The target is a DUF2141 domain-containing protein from Alphaproteobacteria: MFKPALIAALVGLVAQPVNAETLTVHFSKLTPKGTLMVALYKGEEAYKGGKPAAAQQVTVSADTATATFDVEPGQYGLKMFHDVNGNGKMDTNPFGMPVEPFAFSNNAKGRMGPATWADAVFEVKGDTTQDIAF

The starting binder is a nanobody: EVQLLESGGGEVQPGGSLRLSCAASGFTVGNSFMSWYRQAPGKQREWVSTINLIGVTYYAESVKGRFTISRDNAKNTLYLQMSSLRAEDTAVYYCAKAGFDNDGGGYTFKADYWGQGTLVTVKP

Structure prediction before any mutation:
Amino acid sequence: MFKPALIAALVGLVAQPVNAETLTVHFSKLTPKGTLMVALYKGEEAYKGGKPAAAQQVTVSADTATATFDVEPGQYGLKMFHDVNGNGKMDTNPFGMPVEPFAFSNNAKGRMGPATWADAVFEVKGDTTQDIAF
Amino acid sequence: EVQLLESGGGEVQPGGSLRLSCAASGFTVGNSFMSWYRQAPGKQREWVSTINLIGVTYYAESVKGRFTISRDNAKNTLYLQMSSLRAEDTAVYYCAKAGFDNDGGGYTFKADYWGQGTLVTVKP
Repeated sequence: MFKPALIAALVGLVAQPVNAETLTVHFSKLTPKGTLMVALYKGEEAYKGGKPAAAQQVTVSADTATATFDVEPGQYGLKMFHDVNGNGKMDTNPFGMPVEPFAFSNNAKGRMGPATWADAVFEVKGDTTQDIAF
Repeated sequence: EVQLLESGGGEVQPGGSLRLSCAASGFTVGNSFMSWYRQAPGKQREWVSTINLIGVTYYAESVKGRFTISRDNAKNTLYLQMSSLRAEDTAVYYCAKAGFDNDGGGYTFKADYWGQGTLVTVKP
């Protein structure tokens, strides 16, 4: 059930990307609960500590999930986080240190930090897919 | 060289407020897993709060609703706003940057850089 009054009130003034491309992100190997947080960054500066170009939350009820973005062509990186508990508590190891399921575009691996831009960057040019295993 | 420099500690009455700051250099706060820890006299160091790589925040139950972690990526600074302070909040507070290893589906996070700490004293 939706409240389409927002549609009429917005009069289609919602800014849409010019020449929007579809990015589809397929997730696998998920624990089937909680919420998947997906942040899409346009360009190296944004990826290294700036604001995401788009973000989504996906409720996880299976070991797979999909997120879709409509964004301008360009170079992007993804940072993704699976909040398995869904209650705002951080998973920790027996020493109380955070243990969190993170993933990056291209299934890039981080060493001593998040995956680098060089490893995570991909181009959106036409319909584009990322297949991410947690 | 990674450096973390805490400030803003001091003495405060019960129910008071303080804002802790952590100026970072040698890395980008907004592209890091950043945490606050504290150590009270005679106690083990305990986790207080974390802001993750995409800005999601977490709190220990003992501080939830009273403390707010935040960051200013332009100033490369991490903050901890503390309010409704209690005697049990008395501790040295540490800013920490976590390193982590990724092996496909999980990360093990280890605080690999620590600041010098800033003392917060809540008077009886």

The site consists mainly of target loops between Gly88 and Pro114, beside strands bearing Met37, Ala39, Lys79 and Phe81. The nanobody's CDR3 lies along the loops, CDR2 reaches the strands, and CDR1 extends to target Lys48 in a helix. All structures and binding changes described here are computed, not measured.

The first round makes Tyr107Ser in CDR3, where tyrosine rests against target Glu100, Phe102 and Phe104 and shares a backbone hydrogen bond with the glutamate. Computed binding goes up, and this variant becomes the working design. Serine touches target Pro101 and hydrogen-bonds to the backbone of target Phe102, while binder Asn102 gains a backbone bond to target Gly110. The smaller residue may let the loops fit together better.

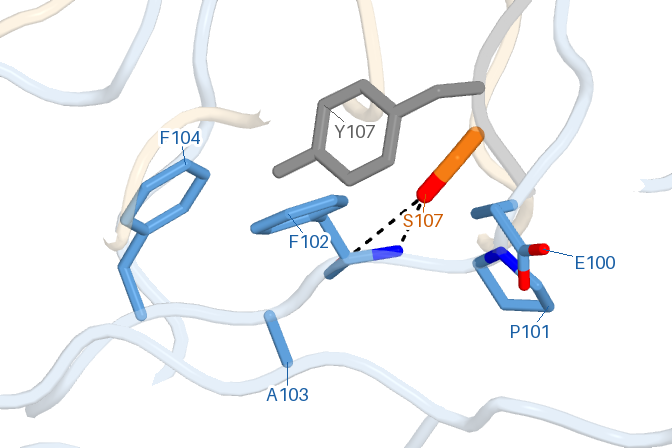
Tyr107Ser near target Glu100 to Phe104, with the old side chain gray, the new one orange and target residues blue. The close-ups each come from a single predicted structure, whose polar contacts are dashed; the description keeps to bonds found in a majority of the models.

Round two tries Asn31Leu + Asn102Asp. In CDR1, Asn31 touches target Lys48 and hydrogen-bonds to target Lys79; in CDR3, Asn102 bonds to the target backbone at Phe102 and Gly110. The pair is predicted to weaken binding greatly and is dropped. No reliable pose emerges, although the loss of two hydrogen-bond-donating amides is a plausible cause.

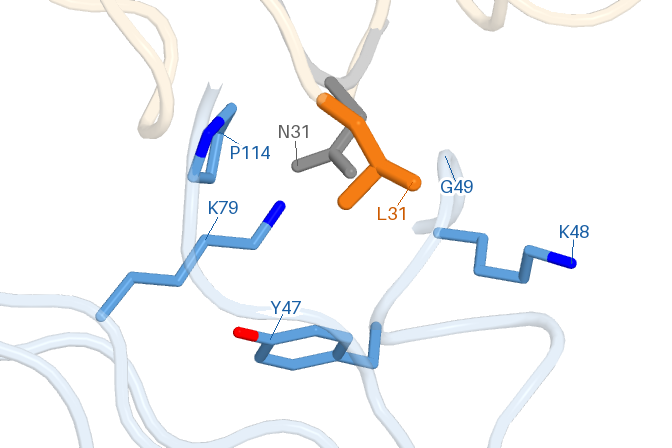
Asn31Leu near target Lys48 and Lys79.

Phe109Trp + Asp112Ala follows in CDR3. The phenylalanine lies against target Pro98, Val99 and Glu100, while the aspartate has no lasting partner. These mutations are expected to enhance affinity, and both are kept. Tryptophan meets target Asn93, Met97 and Val99, and alanine grazes the same methionine. This largely nonpolar stretch may welcome the larger ring, the loss of charge, or both.

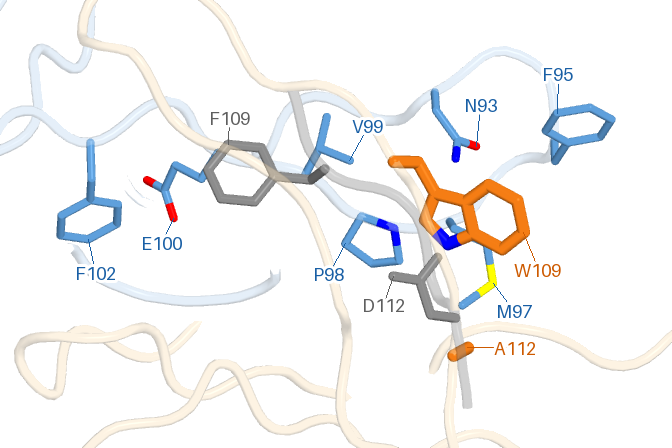
Phe109Trp + Asp112Ala beside target Asn93, Phe95, Met97 and Val99.

Round four makes Asp103Asn + Gly104Asp in CDR3. Asp103 brushes target Phe102 and Lys109, and Gly104 shares a backbone hydrogen bond with that phenylalanine. Computed binding goes down, so the working design stands. Asn103 still brushes the lysine, but Asp104 makes no stable contact. The lost backbone bond may depend on glycine's flexibility.

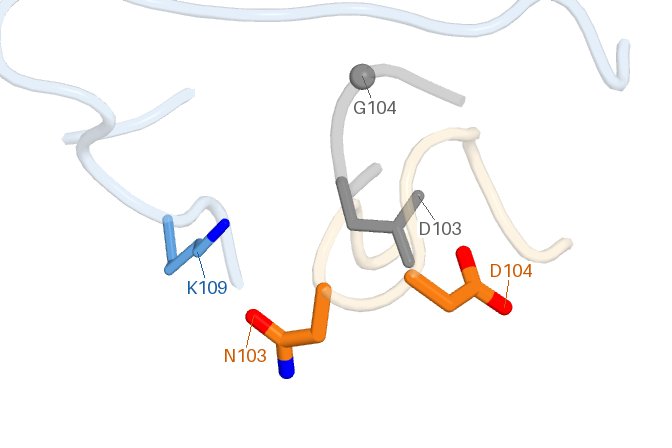
Asp103Asn + Gly104Asp near target Lys109, with the old binder overlaid on the new pose.

Next comes Asn52Trp + Trp109Gln. Asn52 in CDR2 hydrogen-bonds to target Glu100 and touches target Phe102, while Trp109 covers target Asn93, Met97 and Val99. The combination is expected to reduce affinity sharply and is discarded. Without a dependable pose, crowding in CDR2 and lost nonpolar contact in CDR3 remain conjectures.

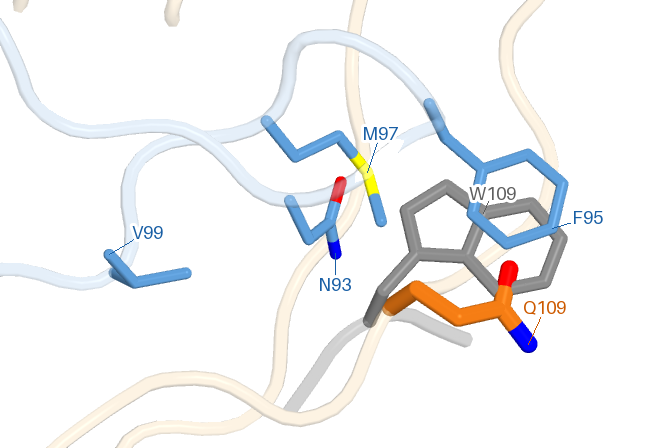
Trp109Gln beside target Asn93, Phe95, Met97 and Val99.

Round six, Gly106His + Trp109Val, replaces the same tryptophan and a CDR3 glycine that skims target Pro101. It is predicted to boost binding, and both mutations enter the working design. Valine sits against target Asn93, Phe95 and Val99, while histidine only grazes target Pro101 and Phe134. A compact hydrophobic residue may suit this patch, though neither mutation is tested alone.

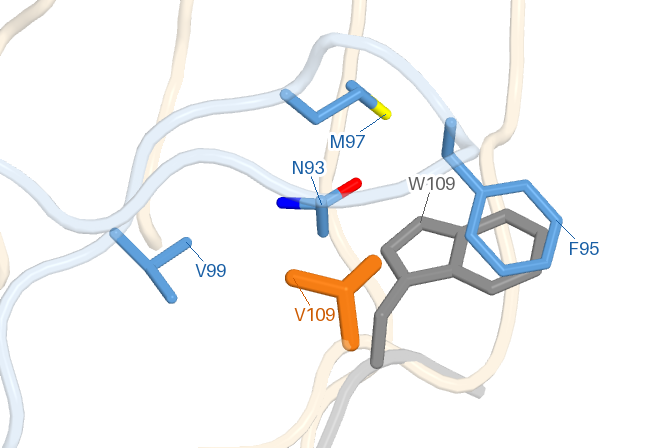
Trp109Val beside target Asn93, Phe95, Met97 and Val99.

Asn31Tyr + Gly105Ala then alters the asparagine bonded to target Lys79 and a CDR3 glycine lightly touching target Pro101 to Ala103 and Phe134. Computed binding goes down steeply, and neither is retained. Tyrosine reaches target Tyr47, Pro114 and the Ala115 backbone but loses the bond to the lysine; alanine merely brushes target Lys109. The wider contact may not repay the lost bond or reduced loop flexibility.

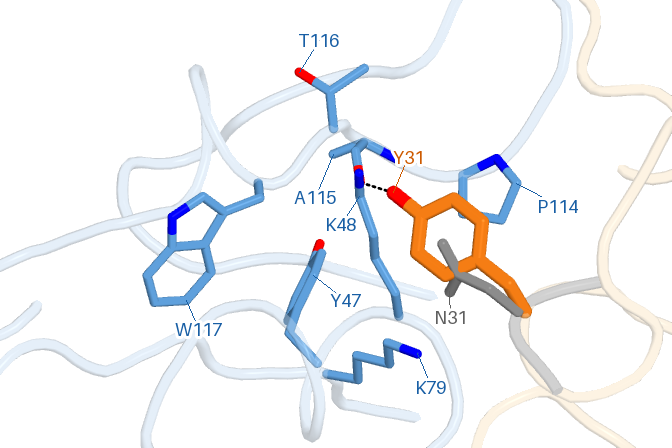
Asn31Tyr among target Tyr47, Lys48, Lys79, Pro114 and Ala115.

Round eight tests Asn52Leu + Ala111Met. Asn52 leans on target Phe102, and Ala111 in CDR3 skims target Phe95, Met97 and Met112. Predicted to diminish binding, the pair is set aside. Leucine adds contact with target Phe81 and Glu100, and methionine settles against target Met112, while binder Ile54 loses target Tyr41. The added bulk perhaps disturbs neighbouring packing.

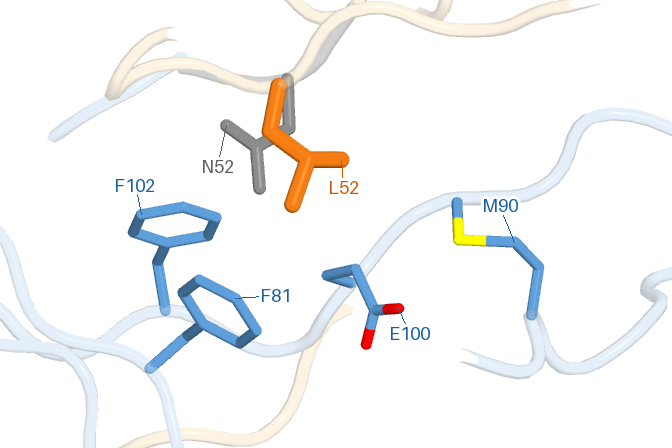
Asn52Leu among target Phe81, Met90, Glu100 and Phe102.

Ile54Tyr changes the CDR2 residue nestled among target Met37, Ala39, Tyr41, Lys79, Phe81 and Phe102. This mutation alone is predicted to weaken binding severely, so isoleucine stays. No trustworthy pose results, but the mostly hydrophobic pocket probably cannot accommodate a long ring with a polar tip.

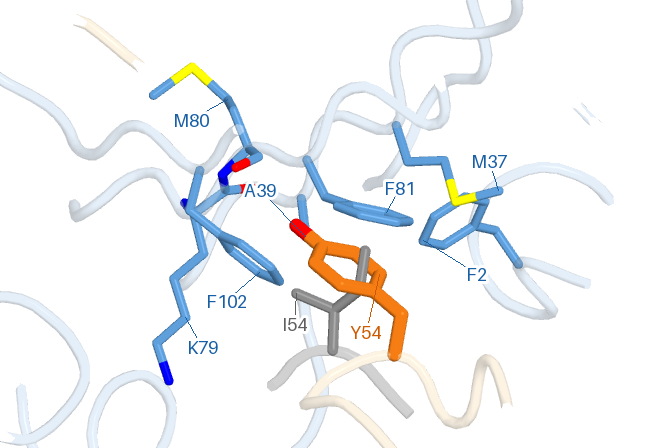
Ile54Tyr near target Met37, Ala39, Lys79, Phe81 and Phe102.

Round ten makes Phe100Pro + Ala112Val in CDR3. Phe100 rests on target Gly113 and Pro114 and forms backbone hydrogen bonds with target Met112 and Gly113; Ala112 contacts target Phe95 and Met97. The change is expected to reduce affinity greatly and is rejected. Proline touches only target Phe102, and valine only target Met97. Proline is rigid and lacks an amide hydrogen, which likely explains the loss of the backbone pairing.

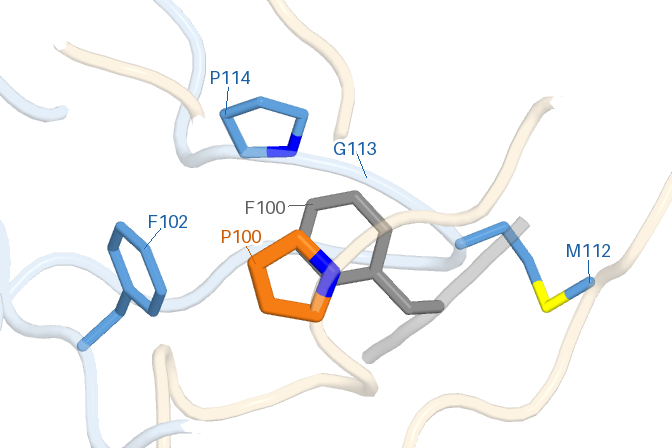
Phe100Pro beside target Phe102, Met112, Gly113 and Pro114.

Phe100Trp next replaces the same backbone-paired phenylalanine by itself. Computed binding is essentially unchanged, and the working design keeps phenylalanine. Tryptophan preserves the bonds and packing and adds target Phe104, suggesting that either aromatic ring suffices.

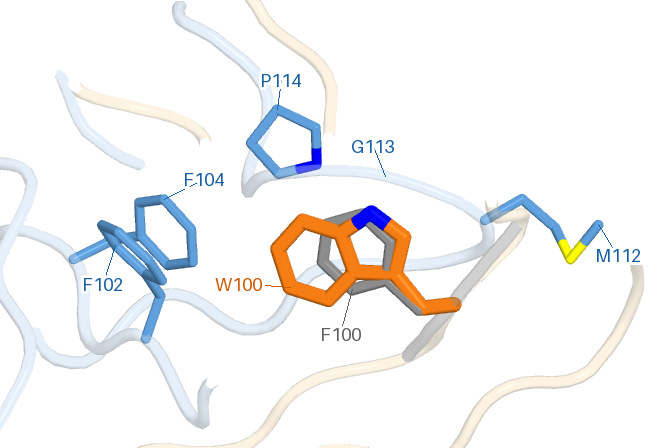
Phe100Trp beside target Phe104, Met112, Gly113 and Pro114.

Round twelve tries Leu53Phe + Asn102Gln. Leu53 in CDR2 touches target Phe102, Phe104 and Pro114, and Asn102 hydrogen-bonds to target Phe102, Gly110 and Arg111. Together they are predicted to diminish binding and are not adopted. The new ring adds target Lys79, but glutamine loses the arginine bond and binder Phe33 loses target Val99 and Glu100. The larger side chains may displace their neighbours.

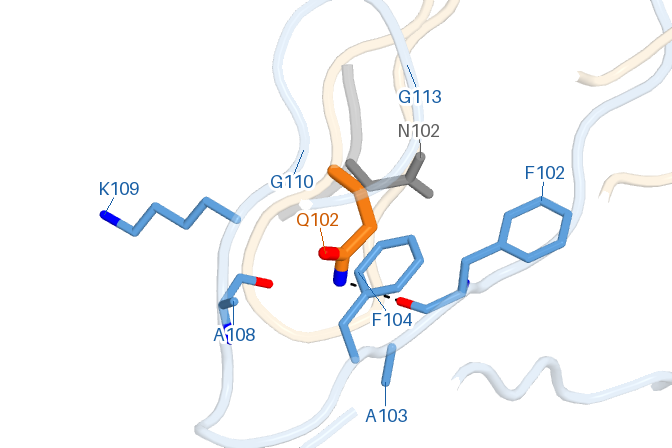
Asn102Gln among target Phe102, Phe104, Lys109 and Gly110.

In CDR2, Asn52Ser + Thr57Leu replaces the asparagine against target Phe102 and a threonine with no regular partner. Computed binding goes down, leaving the working design intact. Serine hydrogen-bonds to target Glu100 but leaves the phenylalanine, leucine finds no partner, and binder Val56 loses target Phe81. The lost packing may outweigh the new bond.

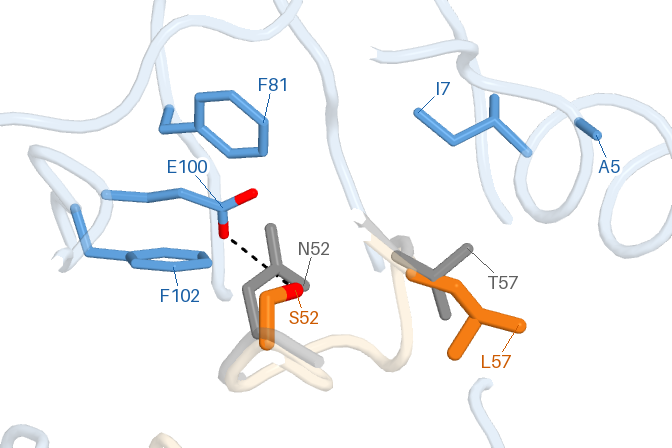
Asn52Ser + Thr57Leu with target Phe81, Glu100 and Phe102.

Round fourteen, Phe100Gln + Val109Ser, exchanges the ring on target Gly113 and Pro114 and the valine on target Asn93, Phe95 and Val99. It is expected to reduce affinity and is not carried forward. Glutamine keeps the backbone pairing and bonds to the backbone of target Glu100, while serine bonds to target Asn93. These polar gains apparently fail to replace nonpolar contact with target Pro114 and Phe95.

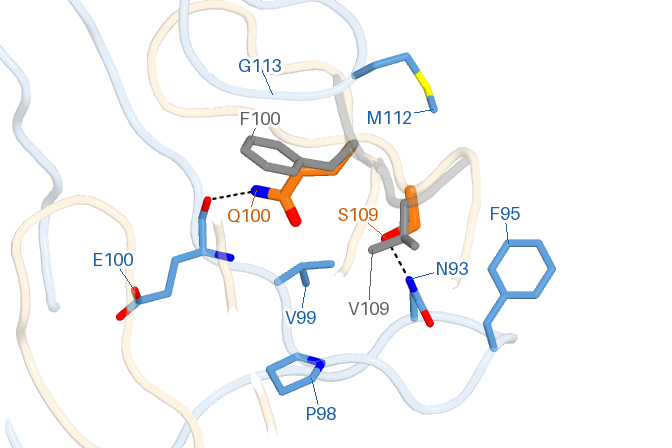
Phe100Gln + Val109Ser near target Asn93, Val99, Glu100, Met112 and Gly113.

Round fifteen makes Asn31Ser + Asp101Phe. Asn31 engages target Lys48 and Lys79, while Asp101 in CDR3 lies against target Arg111 and bonds to the backbone of target Met112. The pair is predicted to weaken binding drastically and is abandoned. No credible pose is available to explain this, though either mutation could break a polar contact.

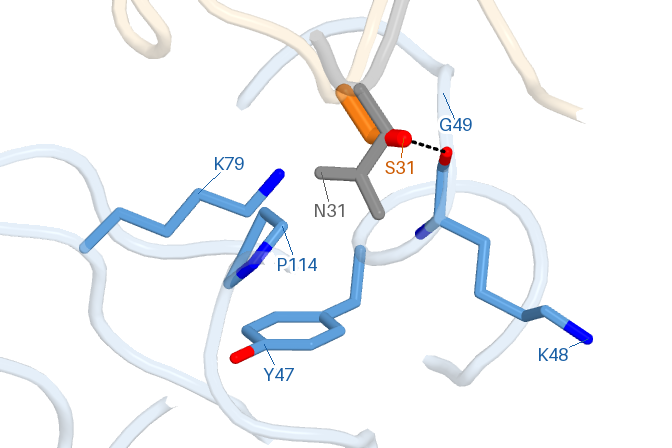
Asn31Ser near target Lys48 and Lys79.

The best design overall carries Gly106His + Tyr107Ser + Phe109Val + Asp112Ala and is predicted to bind far more strongly than the start: EVQLLESGGGEVQPGGSLRLSCAASGFTVGNSFMSWYRQAPGKQREWVSTINLIGVTYYAESVKGRFTISRDNAKNTLYLQMSSLRAEDTAVYYCAKAGFDNDGGHSTVKAAYWGQGTLVTVKP

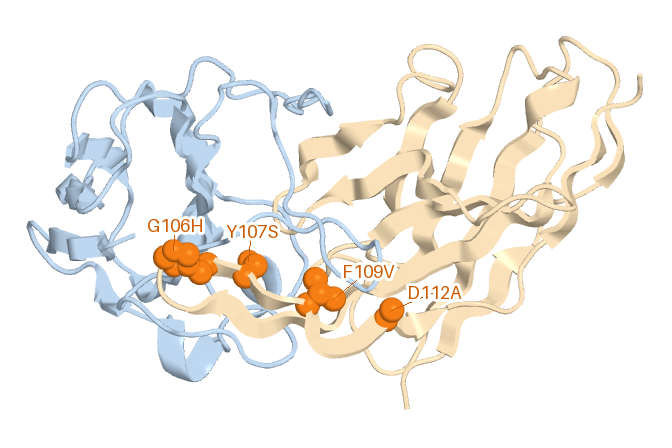
The final complex, with the target pale blue, the binder pale orange and side chains differing from the start as orange spheres.

For this target, the predictions favor hydrophobic packing surrounded by well-placed hydrogen bonds. In the modelled interface, binder Ile54 fills the pocket on the strands, Leu53 covers target Phe102, Phe104 and Pro114, and Trp47, Thr50 and Tyr58 gather around target Met90. Binder position 100 suits an aromatic residue whose backbone can pair with target Met112 and Gly113, and position 107 prefers a small, polar serine to tyrosine. On the evidence of paired mutations, the predictions also favor a hydrophobic residue such as valine at binder position 109, alanine at 112, and retention of Asn31, Asn52, Asp101, Asn102, Gly104 and Gly105. They argue against tyrosine at binder position 54 and, less directly, against proline at 100, polar replacements at 100 and 109, and extra bulk at 52 and 53, even where it adds contacts.